# Nanobody substitutions against a ricin B lectin domain-containing protein from Blattodea

Target sequence: MAFYIQSVDNGLYLDVRGENEAAGIDVIVYDFHGKKNQQWRYNNGMIFSKLNNLVIDVDSDNRIVMVEPSETSKQKWYFDDDFTIRNEDGLVLDVQKGSKKAGTQVIAFKKHGEPNQKFRIVPINKVK

Starting nanobody (VHH) sequence: QVQLQESGGGLVQAGGSLRLSCTTSGFIGYNDYISWFRQAPGEEREFVGAITWSGGYTDYADSVKGRFTISRDNAKNTFYLQMNSLKTEDTAVYYCARFWISRATGLTEVWGQGTQVTVSS

The two are predicted to dock like this:
Amino acid sequence: MAFYIQSVDNGLYLDVRGENEAAGIDVIVYDFHGKKNQQWRYNNGMIFSKLNNLVIDVDSDNRIVMVEPSETSKQKWYFDDDFTIRNEDGLVLDVQKGSKKAGTQVIAFKKHGEPNQKFRIVPINKVK
Amino acid sequence: QVQLQESGGGLVQAGGSLRLSCTTSGFIGYNDYISWFRQAPGEEREFVGAITWSGGYTDYADSVKGRFTISRDNAKNTFYLQMNSLKTEDTAVYYCARFWISRATGLTEVWGQGTQVTVSS
């Protein structure tokens, strides 16, 4: 099942920058468009992009980036019941500086619980 | 097998109130989301609001903030959408949804059948 991931703080959607399929590309929040670079799936603890089946990882600068799956602690995520998305190292997805602008970087950061660390899961809208 | 059934829809005058109920047949775990969505004719289904079970956190779409409230009654396996100050643009089929994400199965989702809310001027 695929889904969207939407920031509680600003209503923007987790997005692979520029529909770029390359490993190492950063993850941002952006206006909704519903293309595959805003569609995600969750399997074996990893969050896969529907664009290219790369997974959400954390680079050495704590930026959220797309890389090949390798099941490291930086690629294993929990969807907690407080709307945070936390990896096995204990860092959470965070809209950098609490910005409300489209294109804002997503980072891994120490949990503080402010709205810029909260995300809701939105199922892809399919009428039955 | 988890099921959801909505009730409480109907016709209401603008400015009025309705309370929708969503009853589930099974108890969900602590990492579940309980959500309301709505769909007007010819439009995409839109998020209305959500509550996390264990955290007690709620979230609402901007279009309903201050007018709609989600609550739950654990003893009856029921949660509610209280809709106040209704507007004609709130007219839609309202769905409750229950979905959880687990590392073993990914996203699992269950939807109710929907209940019609019609707001007349």
């Amino acid at each position: 099942m695929a889904f969207y991931i939407q920031s509680v703080d600003n209503g923007l959607y987790l997005d692979v920058r520029g529909e770029n399929e390359a490993a190492g590309i950063d993850v941002i929040v952006y206006d909704f468009h519903g293309k595959k670079n805003q569609q995600w799936r969750y399997n074996n603890g990893m969050i896969f992009s529907k664009l290219n089946n790369l997974v959400i990882d954390v680079d050495s600068d704590n930026r959220i980036v797309m890389v090949e799956p390798s099941e490291t602690s930086k690629q294993k995520w929990y969807f907690d019941d407080d709307f945070t998305i936390r990896n096995e190292d204990g860092l959470v997805l965070d809209v950098q500086k609490g910005s409300k602008k489209a294109g804002t970087q997503v980072i891994a950061f120490k949990k503080h619980g402010e709205p810029n660390q909260k995300f809701r899961i939105v199922p892809i809208n399919k009428v039955k | 097998q988890v099921q959801l059934q909505e009730s409480g829809g109907g016709l209401v005058q603008a400015g009025g109130s309705l309370r929708l109920s969503c009853t589930t047949s099974g108890f969900i775990g602590y990492n579940d989301y309980i959500s309301w969505f709505r769909q007007a004719p010819g439009e995409e289904r839109e998020f209305v609001g959500a509550i996390t079970w264990s955290g007690g956190y709620t979230d609402y779409a901007d279009s309903v903030k201050g007018r709609f409230t989600i609550s739950r009654d654990n003893a009856k396996n029921t949660f509610y959408l209280q809709m106040n100050s209704l507007k004609t643009e709130d007219t839609a089929v309202y769905y409750c949804a229950r979905f959880w994400i687990s590392r073993a199965t990914g996203l699992t989702e269950v939807w109710g059948q929907g209940t019609q809310v019609t707001v007349s001027s």

The site comprised target strands carrying Phe3, Tyr42, Phe79, Phe83 and Arg120 to Pro123, along with neighbouring loops. The binder's CDR1 and CDR2 lay by target Phe83 and the acidic stretch Asp80 to Asp82, while CDR3 covered a largely hydrophobic surface. Numbering is sequential along each chain and follows no antibody scheme. All structures and binding effects described here were computed, not measured.

1. I101N in CDR3 ranked worse than the starting sequence, which remained the parent. Binder Ile101 had packed against target Tyr42, Phe79 and Ile121, whereas the asparagine design could not be placed reliably. A polar amide was probably a poor match for this hydrophobic patch.

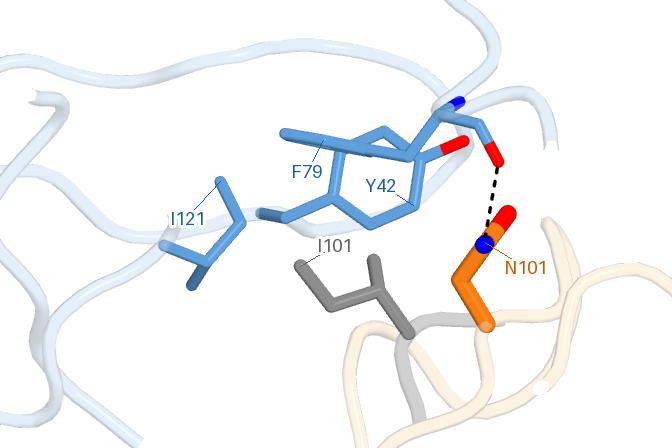
I101N beside target Tyr42, Phe79 and Ile121, with the old side chain gray, the new one orange and target residues blue. The close-ups each come from a single predicted structure, whose polar contacts are dashed; some don't hold up in repeat predictions, and the text doesn't count them.

2. Y33R in CDR1 and T52S in CDR2 together increased predicted affinity and were carried forward. Binder Arg33 kept the tyrosine's contact with target Phe83 and added a hydrogen bond to the Asp80 backbone. Binder Ser52 still touched target Asp81 and Phe83 but lacked threonine's bond to the Asp81 backbone. Backbone hydrogen bonds also appeared from binder Trp53 and Tyr60 to target Asp81 and Arg120, respectively. A positive charge plausibly suited the acidic stretch, although neither substitution was tested alone.

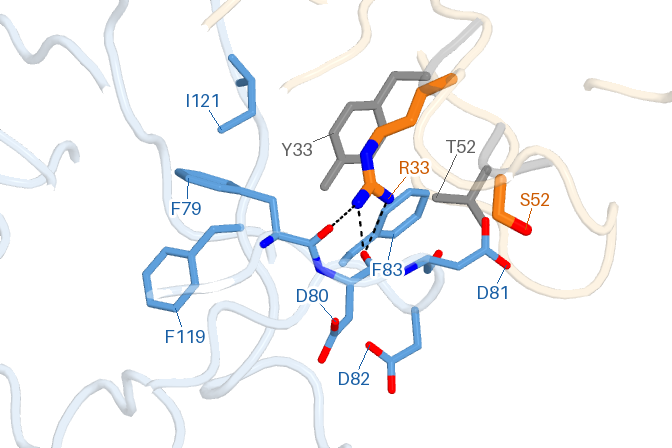
Y33R and T52S with target Phe79 to Phe83, Phe119 and Ile121.

3. Combining R33D in CDR1 with S102Y in CDR3 was predicted to be very harmful, and both were dropped. Binder Arg33 had engaged target Asp80 and Phe83, while Ser102 only grazed target Tyr42. No dependable model of the new complex emerged. Repulsion from the acidic stretch, crowding by the tyrosine, or both could have been responsible.

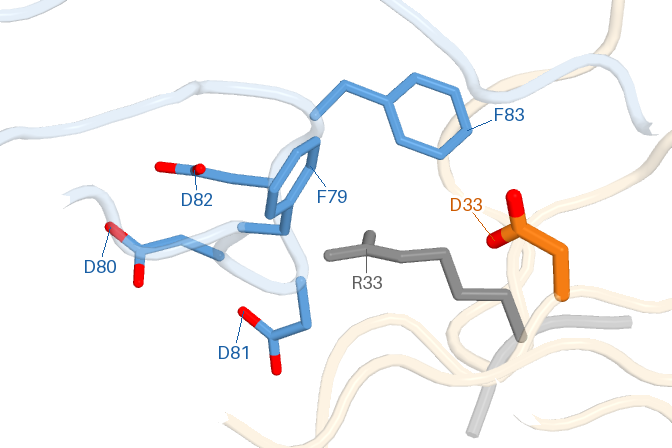
R33D beside target Phe79, Asp80, Asp81, Asp82 and Phe83.

4. The CDR2 design T58G with D59M ranked far worse, leaving the parent sequence unchanged. Binder Thr58 had scarcely reached target Phe83, but Asp59 had rested against target Val8, Phe83 and Arg120, forming a salt bridge with the last. The new binding geometry was uncertain. Methionine cannot supply that ion pair, and glycine may also have loosened the backbone.

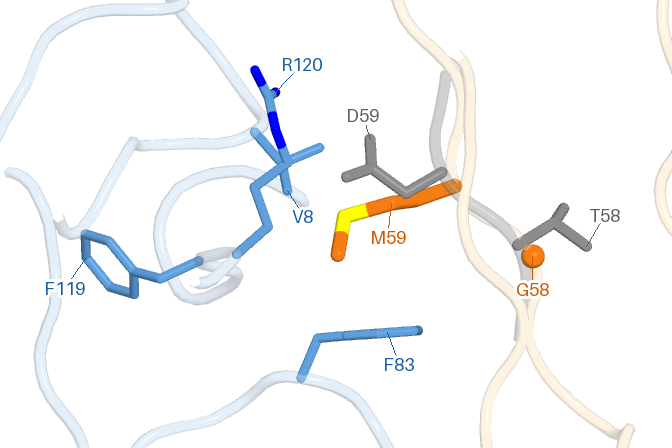
T58G and D59M with target Val8, Phe83, Phe119 and Arg120.

5. With S52I and Y57L, both in CDR2, predicted affinity decreased, and neither was kept. Each new side chain retained its predecessor's target partners: Asp81 and Phe83 for Ile52, and Asp82 and Phe83 for Leu57. However, binder Arg33 lost its packing against target Phe83, and binder Trp53 its backbone hydrogen bond to target Asp81. The altered shapes may have disturbed their neighbours.

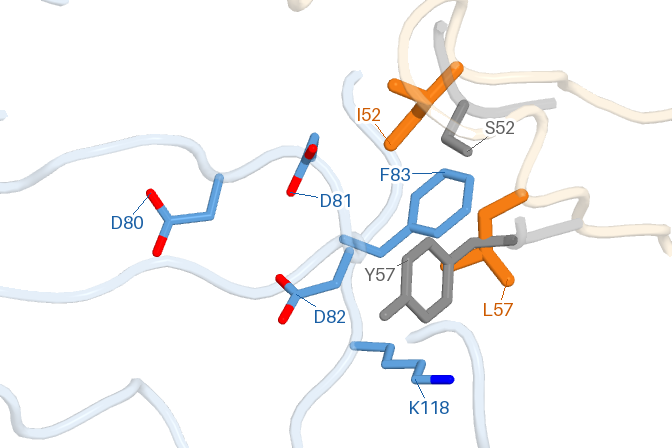
S52I and Y57L with target Asp80 to Phe83 and Lys118.

6. F99R in CDR3 was predicted to destabilize the complex greatly and was discarded. Binder Phe99 had lain against target Pro123, and the arginine design gave no trustworthy arrangement. Burying a charge against the nonpolar proline ring was likely costly.

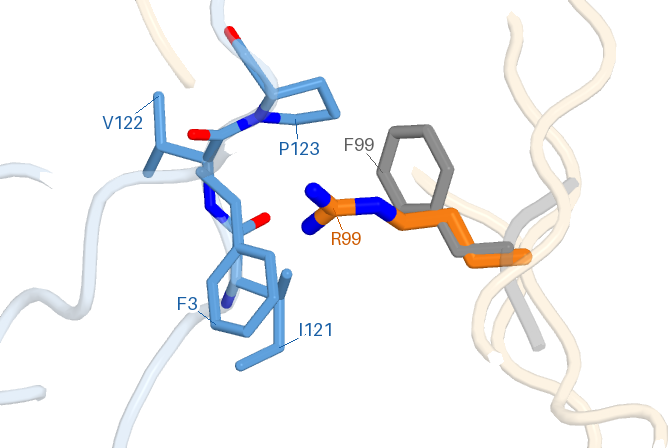
F99R overlaid on the parent's pose, with target Phe3, Ile121, Val122 and Pro123.

7. I101F in CDR3 ranked better, and this design became the parent sequence. Binder Ile101 had contacted target Tyr42 and Phe79 in the previous parent; Phe101 reached Phe3 and Ile121 as well. The larger ring apparently filled this aromatic-rich patch more completely, consistent with the poorer result for asparagine. Elsewhere, target Phe83 gained a contact with binder Ala50 and lost one with Ser52.

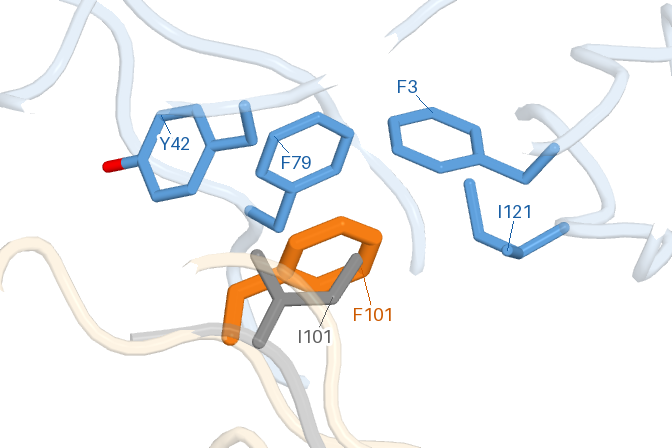
I101F among target Phe3, Tyr42, Phe79 and Ile121.

8. S102M in CDR3 was predicted to be harmful, so serine stayed. Both side chains only brushed target Tyr42. Binder Asn31 gained packing and a hydrogen bond with target Phe79, and binder Arg103 a hydrogen bond to target Tyr42, so the contacts did not explain the decline.

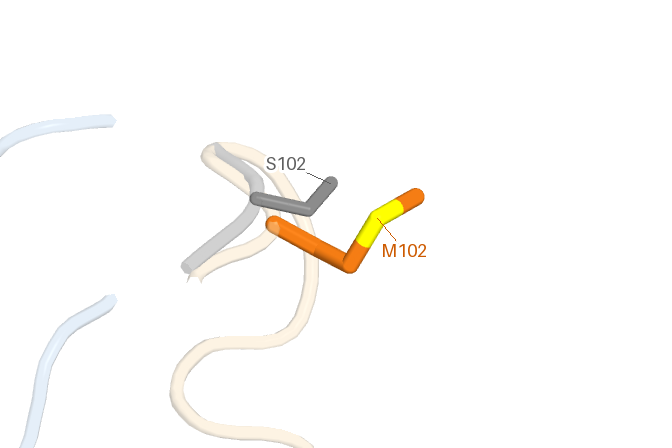
S102M, with no target residue near enough to be drawn.

9. R33I in CDR1 decreased predicted affinity and was not retained. In this parent, binder Arg33 touched target Phe83 and donated its hydrogen bond to the Phe119 backbone. Isoleucine preserved only the packing. Hydrogen bonds from binder Trp53 and Ser54 to target Asp81 also disappeared. These losses, along with the missing charge, may have outweighed new contacts between binder Asn31 and target Phe79.

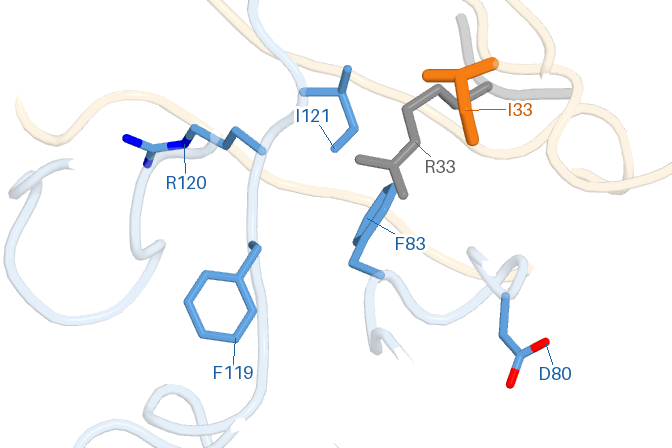
R33I with target Asp80, Phe83 and Phe119 to Ile121.

10. Y30R in CDR1 was predicted to be harmless, ranking about level with the parent sequence, which was kept. Either residue made only glancing contact with target Asp81. A positive charge this peripheral seemingly gained little from the acidic stretch.

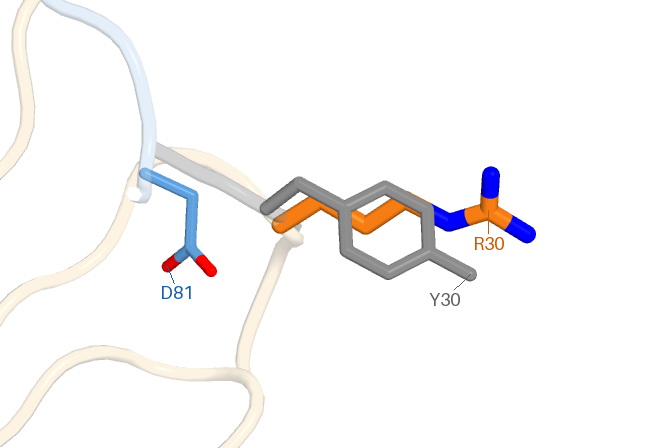
Y30R near target Asp81.

11. The CDR3 pair F99N and L107F ranked far worse and was set aside. Binder Phe99 had covered target Pro123, and binder Leu107 had met target Phe3 and Ile121. The new design could not be positioned with confidence. Losing hydrophobic cover over the proline was a plausible cause, but this design alone could not separate the two substitutions.

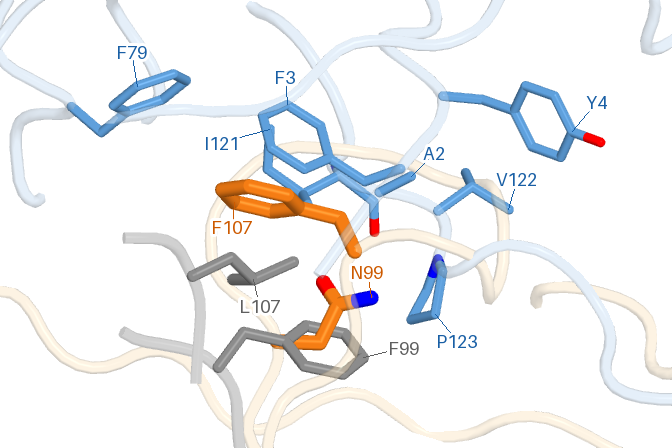
F99N and L107F overlaid on the parent's pose, with target residues including Phe3, Ile121 and Pro123.

12. D59W in CDR2 sharply decreased predicted affinity, and aspartate was retained. Binder Asp59 had sat among target Val8, Phe83 and Arg120, while the tryptophan design had no well-defined placement. As in design 4, the carboxylate that paired with Arg120 was removed. This suggested that the salt bridge mattered, although the indole's bulk could also have interfered.

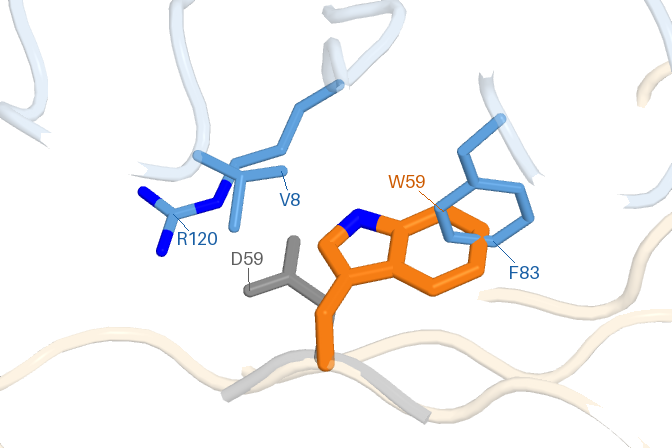
D59W overlaid on the parent's pose, with target Val8, Phe83 and Arg120.

13. L107F alone, in CDR3, was predicted to stabilize the complex and entered the parent sequence. Binder Phe107 kept leucine's contacts with target Phe3 and Ile121 and extended to Met1 and Pro123. The broader nonpolar coverage probably outweighed losses elsewhere, including the backbone hydrogen bond from binder Trp53 to target Asp81. The result also pointed to F99N as the damaging substitution in design 11.

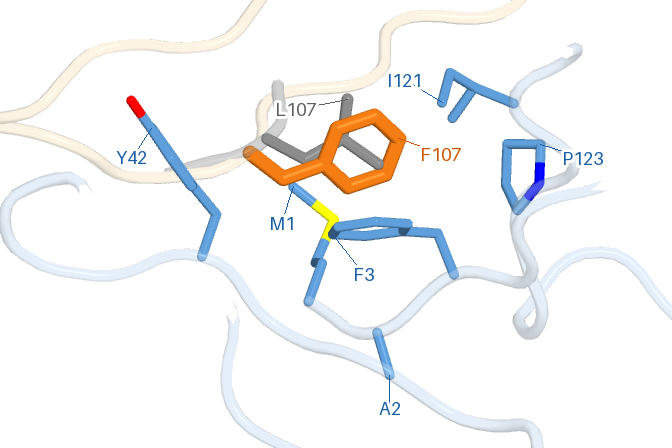
L107F with target Met1 to Phe3, Tyr42, Ile121 and Pro123.

14. R33W in CDR1 ranked worse, so arginine remained. Binder Trp33 touched target Phe79, Asp80 and Ile121 in addition to Phe83, and hydrogen-bonded to the backbone of Asp80 instead of Phe119. Meanwhile, binder Asn31 and Tyr57 lost contact with target Phe79 and Asp81, respectively. Wider packing apparently could not replace a flexible, positive side chain near the acidic stretch, a reading that also fitted tyrosine, aspartate and isoleucine here.

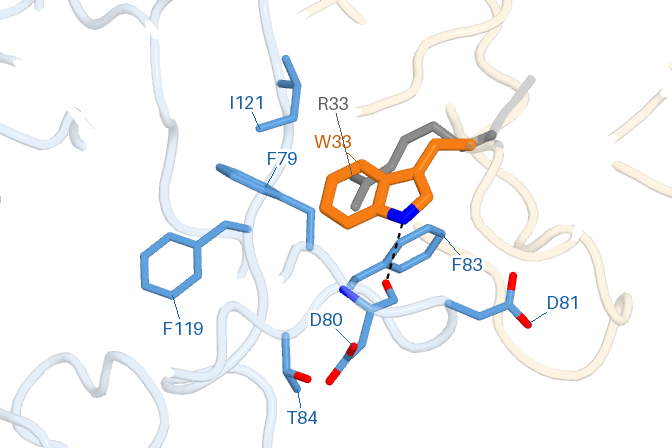
R33W with target residues including Phe79, Asp80, Phe83, Phe119 and Ile121.

15. F99L in CDR3 was predicted to be helpful and was adopted. Binder Leu99 contacted target Ile121 and Pro123, just as Phe99 had in this parent, and binder framework residue Phe37 newly reached Pro123. The smaller side chain may have let the framework settle closer while keeping the position hydrophobic, unlike arginine or asparagine.

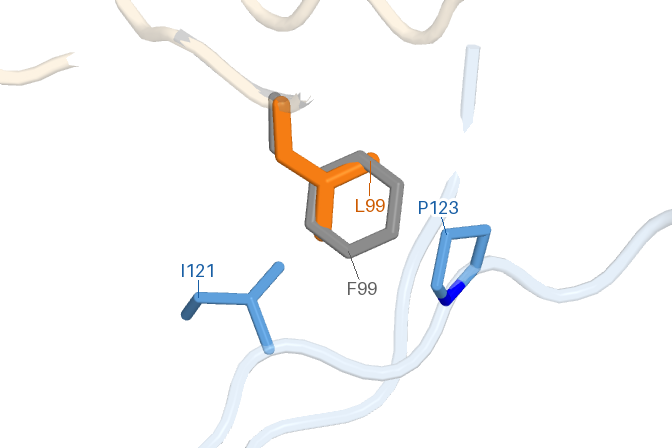
F99L beside target Ile121 and Pro123.

Design 15 was the best overall, carrying Y33R, T52S, F99L, I101F and L107F. It ranked far better than the start, and its interface was predicted with confidence.

Final sequence: QVQLQESGGGLVQAGGSLRLSCTTSGFIGYNDRISWFRQAPGEEREFVGAISWSGGYTDYADSVKGRFTISRDNAKNTFYLQMNSLKTEDTAVYYCARLWFSRATGFTEVWGQGTQVTVSS

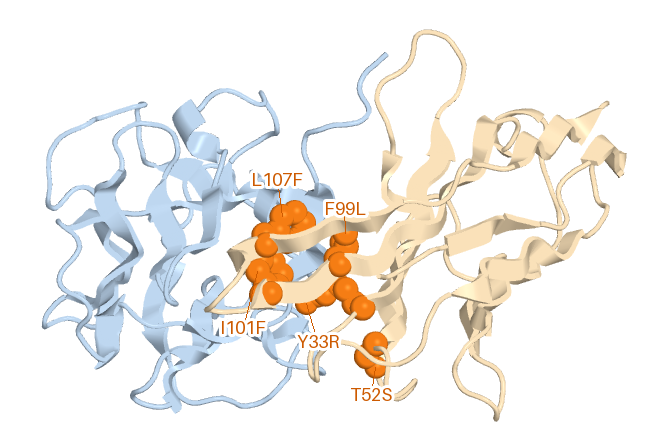
The whole final complex, with the target pale blue, the binder pale orange and side chains that differ from the start as orange spheres.

Against this target, the predictions favored a hydrophobic CDR3 face. Phenylalanine suited binder position 101, against target Phe3, Tyr42, Phe79 and Ile121, and position 107, against target Met1, Phe3, Ile121 and Pro123. Position 99 preferred the smaller leucine over target Ile121 and Pro123. Two charged binder residues complemented this face: Arg33, near the acidic stretch and bonded to the target backbone, and Asp59, paired with target Arg120. Binder Ser52 and Tyr57 were jointly preferred to isoleucine and leucine around target Asp81 to Phe83.

The predictions argued against polar or charged side chains at binder position 99, asparagine at 101, larger residues at 102, and replacing Arg33 or Asp59. Extra contacts alone did not ensure a better rank; the favored designs matched nonpolar side chains to the hydrophobic surface while preserving the charge complementarity beside it.